Interviewer: The target is a TusA family sulfurtransferase from the Terrabacteria group, and the binder is a nanobody.

Target sequence: MTGMTGSPPRILDLRGVGCPLNYVKCRVALDRAAPGERIEMWLDHGEPEENVPRSCEEDGIPVLLVEDSAQGYVRVVVERSEGS

Starting nanobody: EVQLVESGGGLVQPGGSLRLSCAASGSISRIINMAWYRQAPGKGRELVAGISSGGNTLYADSVKGRFTISRDNAKNTLYLQMNSLRPEDTAVYYCAFRLRRRGSPGARTYWGQGTLVTVSS

Predicted starting complex, target first:
């Protein structure tokens, strides 16, 4: 992940975690985050990369980035919204 | 099907400004996020800026404070205002829209063909 410096998001490694547990873990991490804080998830290709960002958008969780990494996983950056 | 058309690229002097546009047409389903990427000669494609469906923004450190991503929801158009341009900003700029798939789970990313920005004196 180049170009994402300064105040980098917290990493949540969800490789090897299938749906829907990966999304549950995403929501738990966001609930523990401060409002406005960002979390970078690392997801497997396939169902996780397609479904987790969609579930976030459906639930009103901002999706800021979905990007392939050179290491073969997908980076997804989301933001804890002000309300919970 | 969705098509993305970038415009606004060109030749500009260092310190100048350009505004890129990315117009989406076709069957535009619900947008998950949109982003601008760039690719300089001999380098990989890199993120420039992203914007969520609700308007939250994210910038690469190299452009923060100089570039502004925005969108016009009514026109399904994404913008990138580029100020204080430098020679190292020279690249082909691509827009990407990530849309929910209609009638099925998941999402799909659409890419434009790119618009060239050259910053040179």
């Amino acid at each position: 992940m180049t170009g994402m410096t300064g105040s980098p998001p917290r990493i949540l490694d969800l490789r090897g975690v299938g749906c829907p547990l990966n999304y549950v873990k995403c929501r738990v991490a966001l609930d523990r985050a401060a409002p406005g804080e960002r979390i970078e998830m690392w997801l497997d290709h396939g169902e996780p990369e397609e479904n987790v960002p969609r579930s976030c958008e459906e639930d009103g969780i901002p999706v800021l980035l979905v990007e392939d990494s050179a290491q073969g996983y997908v980076r997804v950056v989301v933001e804890r919204s002000e309300g919970s | 099907e969705v098509q993305l058309v970038e415009s606004g690229g060109g030749l500009v002097q260092p310190g100048g400004s350009l505004r890129l546009s990315c117009a989406a047409s076709g069957s535009i389903s619900r947008i998950i996020n949109m982003a601008w990427y760039r690719q300089a000669p001999g380098k990989g494609r890199e993120l420039v800026a992203g914007i969520s469906s609700g308007g939250n923004t994210l910038y690469a450190d190299s452009v923060k404070g100089r570039f502004t991503i925005s969108r016009d929801n009514a026109k399904n158009t994404l913008y990138l205002q580029m100020n204080s341009l430098r020679p190292e900003d020279t690249a082909v700029y691509y827009c990407a829209f990530r849309l929910r798939r209609r009638g099925s789970p998941g999402a799909r990313t659409y890419w434009g063909q790119g618009t060239l920005v050259t910053v040179s004196s």

How does this design sit?

Designer: The structures and the shifts in binding I describe are all computed, with no measurement behind them. Numbering runs sequentially along each chain and follows no antibody scheme.

The nanobody lies along a largely nonpolar stretch of the target, from Pro62 to Val66. Its CDR2 residues Asn56 and Leu58 meet target Pro62 and Leu64, and framework Leu47 rests on target Leu65. In CDR3, Arg98 touches target Val66, while Arg100 forms a salt bridge with Glu57 on a target helix but also sits near the like-charged Arg54.

Interviewer: The first replacement in the nanobody is Tyr59→Lys, at a CDR2 position with no steady target contact. What happens?

Designer: Predicted affinity is higher, so this becomes the reference, the design that new rounds build on and are compared with. The lysine has no steady partner either, so contacts don't explain the gain.

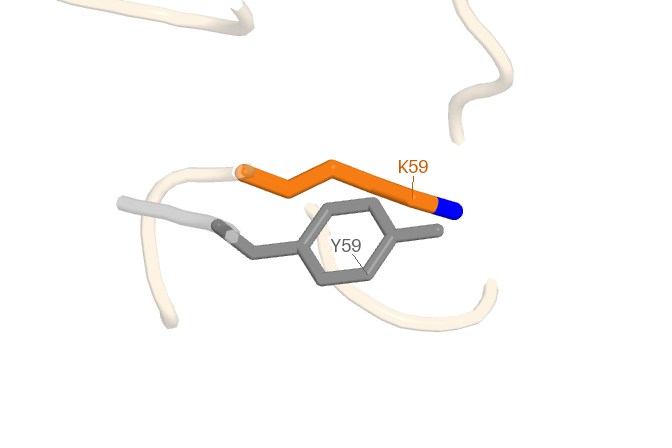
Tyr59→Lys, with the old side chain gray and the new one orange; target residues, blue in these close-ups, are too distant to appear here. Throughout, dashed lines are the polar contacts of just the one model drawn; some don't hold up in repeat predictions, and the text doesn't count them.

Interviewer: And Gly54→Ala in CDR2, where the glycine just grazes target Glu57?

Designer: Predicted affinity is about unchanged, and the reference stays. Alanine makes no lasting contact, and neighboring Ser53 loses its hydrogen bond to target Glu57.

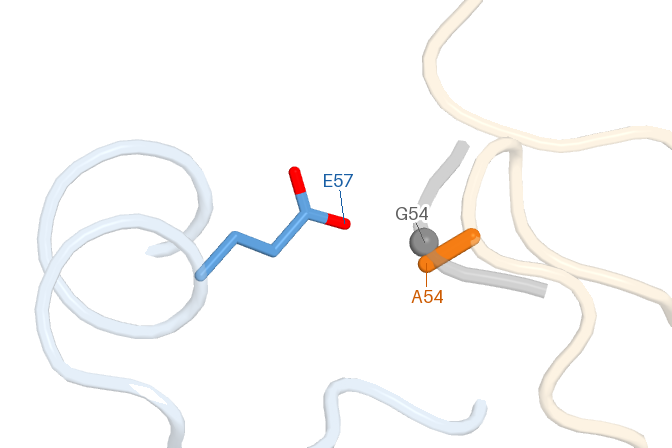
Gly54→Ala beside target Glu57.

Interviewer: Ile32 in CDR1 rests against target Val66. What does Ile32→Trp do?

Designer: It is predicted to diminish binding sharply. The variant cannot be placed reliably, perhaps because the indole ring needs more room than the site offers.

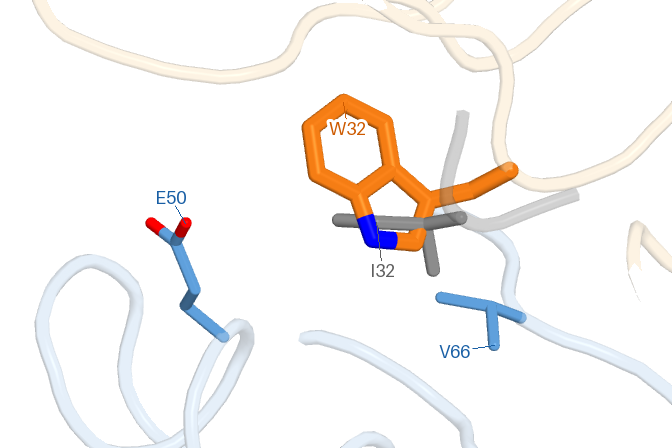
Ile32→Trp with target Glu50 and Val66.

Interviewer: Next door, Asn33 touches target Val66 and hydrogen-bonds to its backbone. How does Asn33→Pro fare?

Designer: It comes out far ahead in the prediction and becomes the reference. The nanobody shifts, with proline lying against target Val63, Leu65 and Val66. Binder Ile32 moves from target Val66 to Glu57 and Val63, and binder Ser52 trades a hydrogen bond to target Val63 for contact with Pro62. The nonpolar ring probably suits this surface well enough to outweigh the lost polar bonds, and it may stiffen the loop too.

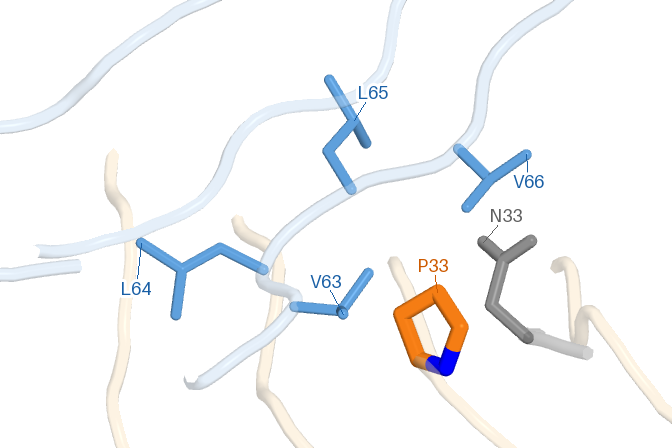
Asn33→Pro with target Val63, Leu64, Leu65 and Val66.

Interviewer: What about Thr57→Val in CDR2? The threonine's backbone hydrogen-bonds to target Arg38.

Designer: That is predicted to be tolerated, with no real gain, so threonine stays. Valine keeps the bond, presumably because it has a similar shape and the bond uses only the binder's main chain.

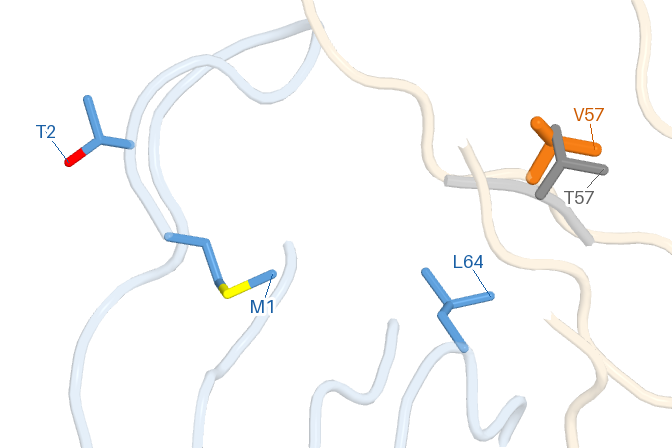
Thr57→Val with target Met1, Thr2 and Leu64.

Interviewer: Binder Leu58 leans on target Leu64. What comes of Leu58→Glu?

Designer: Predicted affinity is much lower, and no dependable binding arrangement emerges. A likely cause is the cost of stripping water from a carboxylate to set it against a leucine.

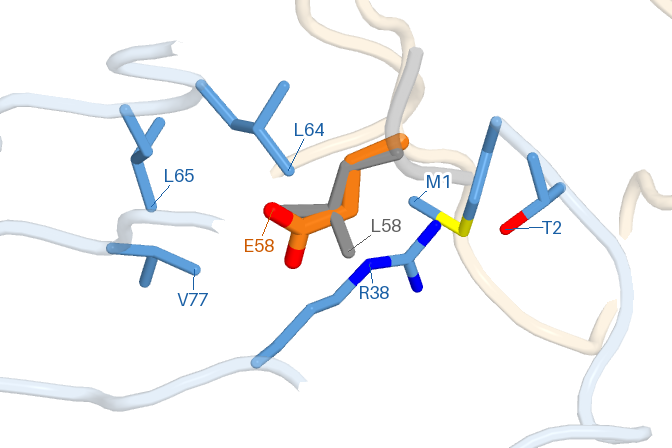
Leu58→Glu with target residues including Arg38, Leu64 and Leu65.

Interviewer: Now Lys59→Val + Arg98→Asn. The lysine has no steady partner, while the arginine touches target Val66 and forms a salt bridge with target Glu49.

Designer: Together they are predicted to stabilize the complex, and both enter the reference. The backbone of Val59 hydrogen-bonds with target Thr5, Asn98 keeps the Val66 contact without the salt bridge, and binder Pro33 now reaches target Leu64 as well. Securing the target's N-terminal segment may help, but neither replacement can be credited alone.

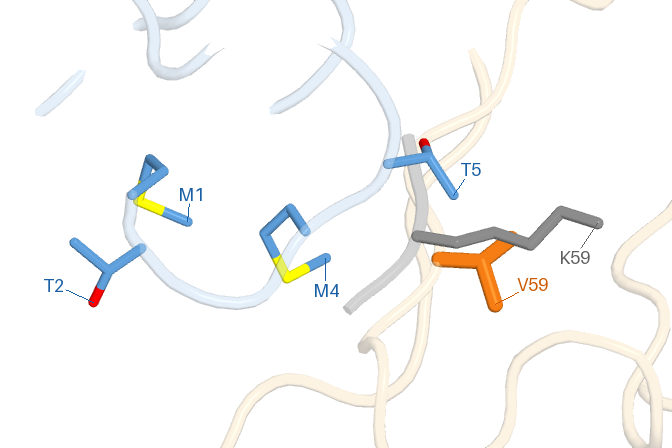
Lys59→Val with target Met1, Thr2, Met4 and Thr5.

Interviewer: In CDR2, Ser52 touches target Pro62 and Ser53 hydrogen-bonds to target Glu57. What about Ser52→Thr + Ser53→Lys?

Designer: The pair is predicted to be very damaging, and its placement on the target is uncertain. Larger side chains may crowd a close-fitting turn or break the hydrogen bond, though their effects can't be separated.

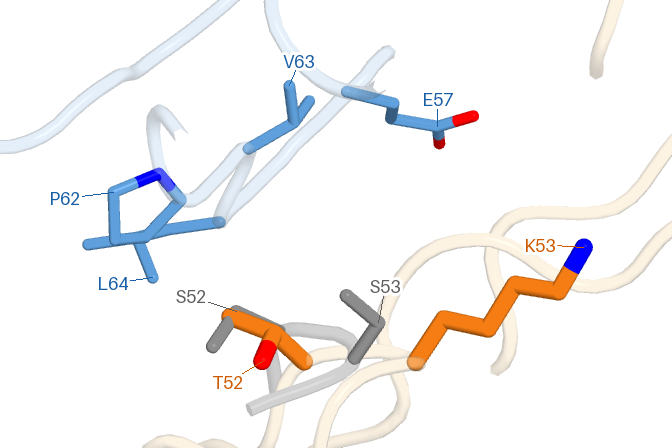
Ser52→Thr + Ser53→Lys with target Glu57, Pro62, Val63 and Leu64.

Interviewer: Ala107 in CDR3 makes a backbone-to-backbone hydrogen bond with target Glu50. How does Ala107→Thr compare?

Designer: It falls far behind in the prediction. Threonine only brushes target Glu49 and Val66. Binder Arg30 also loses its salt bridge to target Glu57, and binder Asn56 its hydrogen bond to target Glu79. The branched side chain may keep the backbone from approaching, disturbing the fit farther away.

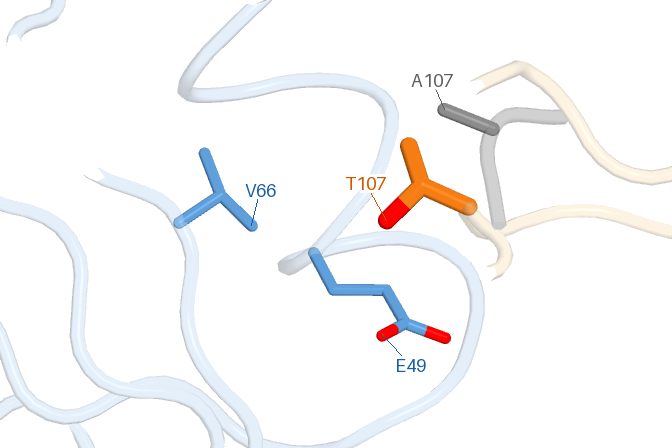
Ala107→Thr with target Glu49 and Val66.

Interviewer: This round applies Leu58→Glu to the current reference, where the leucine contacts target Met4, Arg38 and Leu64. What is the result?

Designer: It is again predicted to destabilize the complex severely, leaving no trustworthy placement. Target Arg38 might look like a partner for an acid, but the nonpolar surroundings seem to matter more.

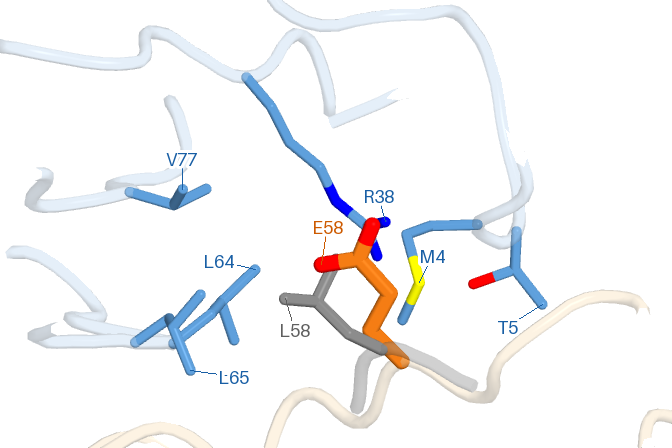
Leu58→Glu with target residues including Met4, Arg38 and Leu64.

Interviewer: Binder Pro33 now spans target Val63 through Val66. What does Pro33→Asp give?

Designer: Far lower predicted affinity, without a reliable model of the contacts. Aspartate removes the ring and brings a charge to the nonpolar strand, and either could be costly.

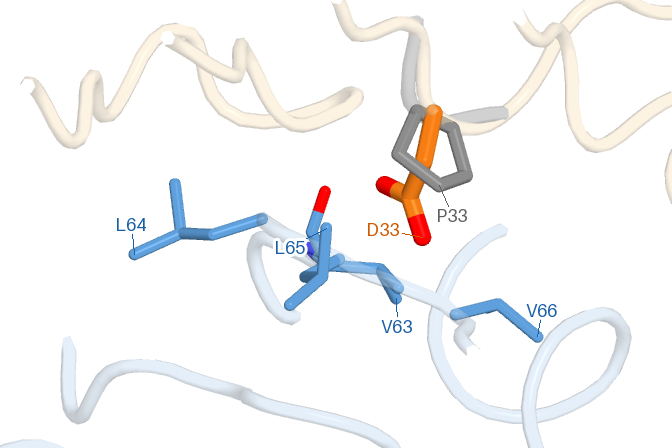
Pro33→Asp with target Val63, Leu64, Leu65 and Val66.

Interviewer: And Ser52→Ala alone, where the serine sits against target Pro62?

Designer: That is predicted to diminish binding greatly, and where the variant would sit is unclear. Alanine is smaller, so crowding is an unlikely cause. The hydroxyl may help shape the loop, although the Pro62 contact doesn't establish that.

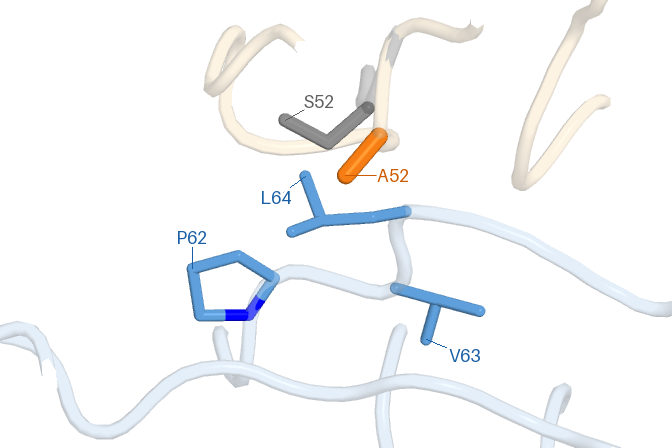
Ser52→Ala with target Pro62, Val63 and Leu64.

Interviewer: Take Leu58→Val + Arg100→Ile. The leucine touches target Met4, Arg38 and Leu64, and the arginine lies against target Arg54.

Designer: This pair comes out far behind in the prediction. The nanobody shifts, putting Val58 against target Leu64, Glu79 and Ser81, and Ile100 against target Glu50 and Arg54. Binder Arg108 gains salt bridges to target Glu49 and Asp68, but binder Ile32 and Pro33 both leave target Val63. The new charge pairs apparently can't make up for the disturbed packing. Either replacement could be responsible.

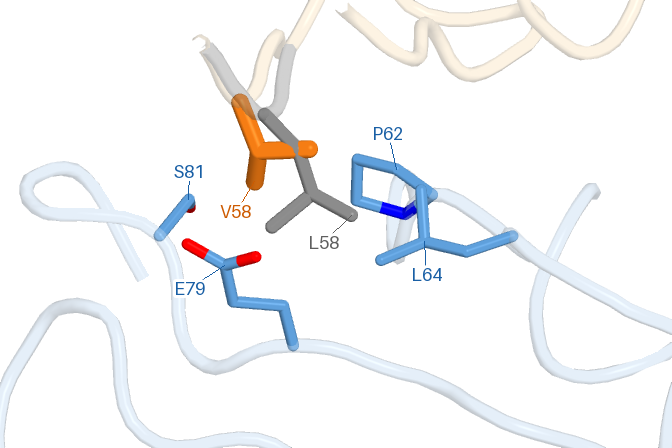
Leu58→Val with target Pro62, Leu64, Glu79 and Ser81.

Interviewer: What about Ile32→Arg? The isoleucine now nestles against target Pro53, Glu57 and Val63.

Designer: It is predicted to be highly damaging. Arginine merely skims Glu57 despite their opposite charges, and binder Pro33 loses target Leu64, Leu65 and Val66. Like tryptophan, it is probably too large for this position.

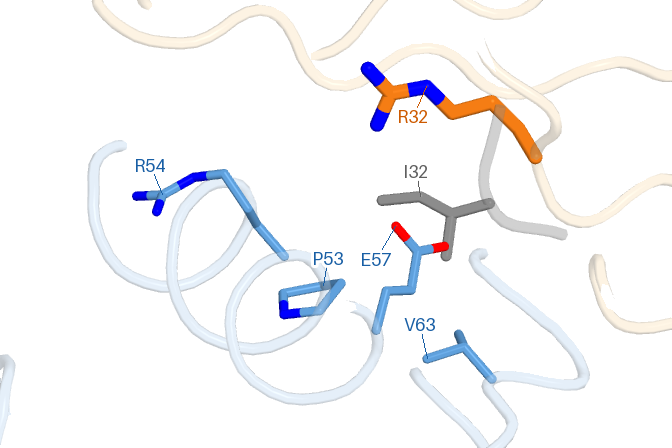
Ile32→Arg with target Pro53, Arg54, Glu57 and Val63.

Interviewer: How does Ser53→Ala + Thr57→Gly do? The serine hydrogen-bonds to target Glu57, and the threonine's backbone to target Arg38.

Designer: Predicted affinity is much lower. Alanine has no steady contact, while glycine keeps the backbone bond. Binder Arg100 picks up a salt bridge to target Glu57, but binder Ile32 and Pro33 lose some of their packing. The missing hydroxyl, a floppier loop, or both could account for it.

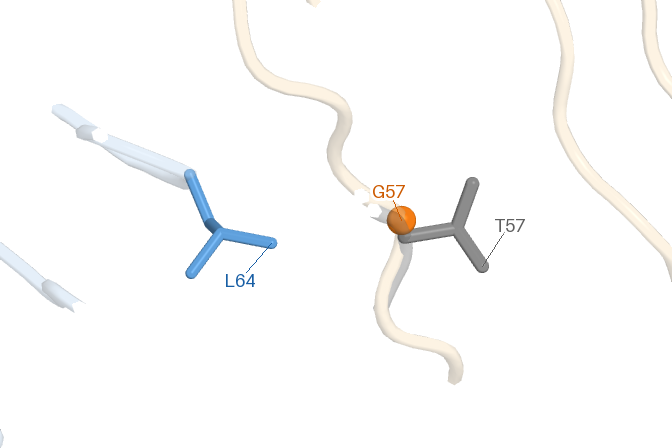
Thr57→Gly with target Leu64.

Interviewer: Thr109 in CDR3 makes only glancing contact with target Val66. What follows from Thr109→Ile?

Designer: It is predicted to destabilize the complex strongly. Isoleucine does settle against target Val66 and Glu67, so the contacts leave this loss unexplained.

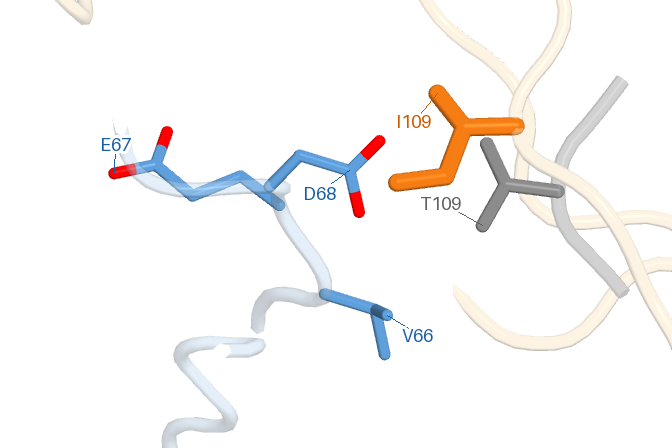
Thr109→Ile with target Val66, Glu67 and Asp68.

Interviewer: Which design is best overall?

Designer: The one carrying Asn33→Pro + Tyr59→Val + Arg98→Asn, with position 59 having passed through lysine. Together these are predicted to boost binding greatly over the start, and the interface is modelled with confidence.

Final nanobody: EVQLVESGGGLVQPGGSLRLSCAASGSISRIIPMAWYRQAPGKGRELVAGISSGGNTLVADSVKGRFTISRDNAKNTLYLQMNSLRPEDTAVYYCAFNLRRRGSPGARTYWGQGTLVTVSS

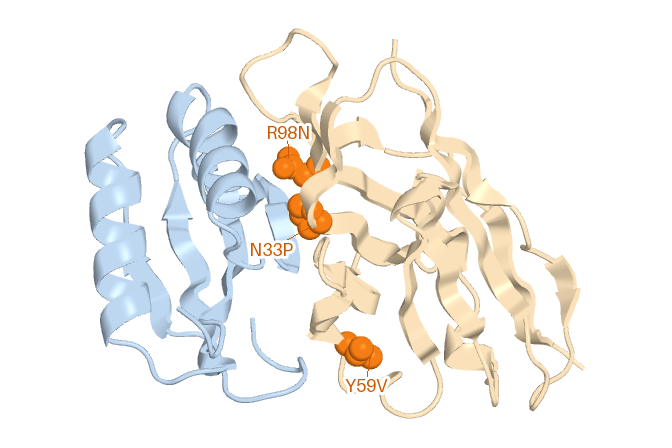
The whole final complex, with the target pale blue, the binder pale orange and side chains that differ from the start as orange spheres.

Interviewer: So what does this target want from a binder?

Designer: The predictions favor close nonpolar packing on target Val63 through Val66. On the binder, that means proline at 33, the largest gain from a single replacement, with a moderately sized isoleucine at 32 and leucine at 58.

Around that core, they favor keeping the binder's small residues: Ser52 against target Pro62, Ser53 bonded to target Glu57, and Ala107 backbone to backbone with target Glu50. The case for Ser53 rests only on paired replacements. Binder Val59, beside target Thr5, and Asn98, on target Val66, are favored as a pair, while binder position 57 bonds through its backbone and accepts threonine or valine.

They disfavor acids at binder positions 33 and 58, larger side chains at 32 and 107, and isoleucine at 109. Extra salt bridges at the edge do not rescue predicted affinity in variants where CDR1 loses part of its packing on the target's strand.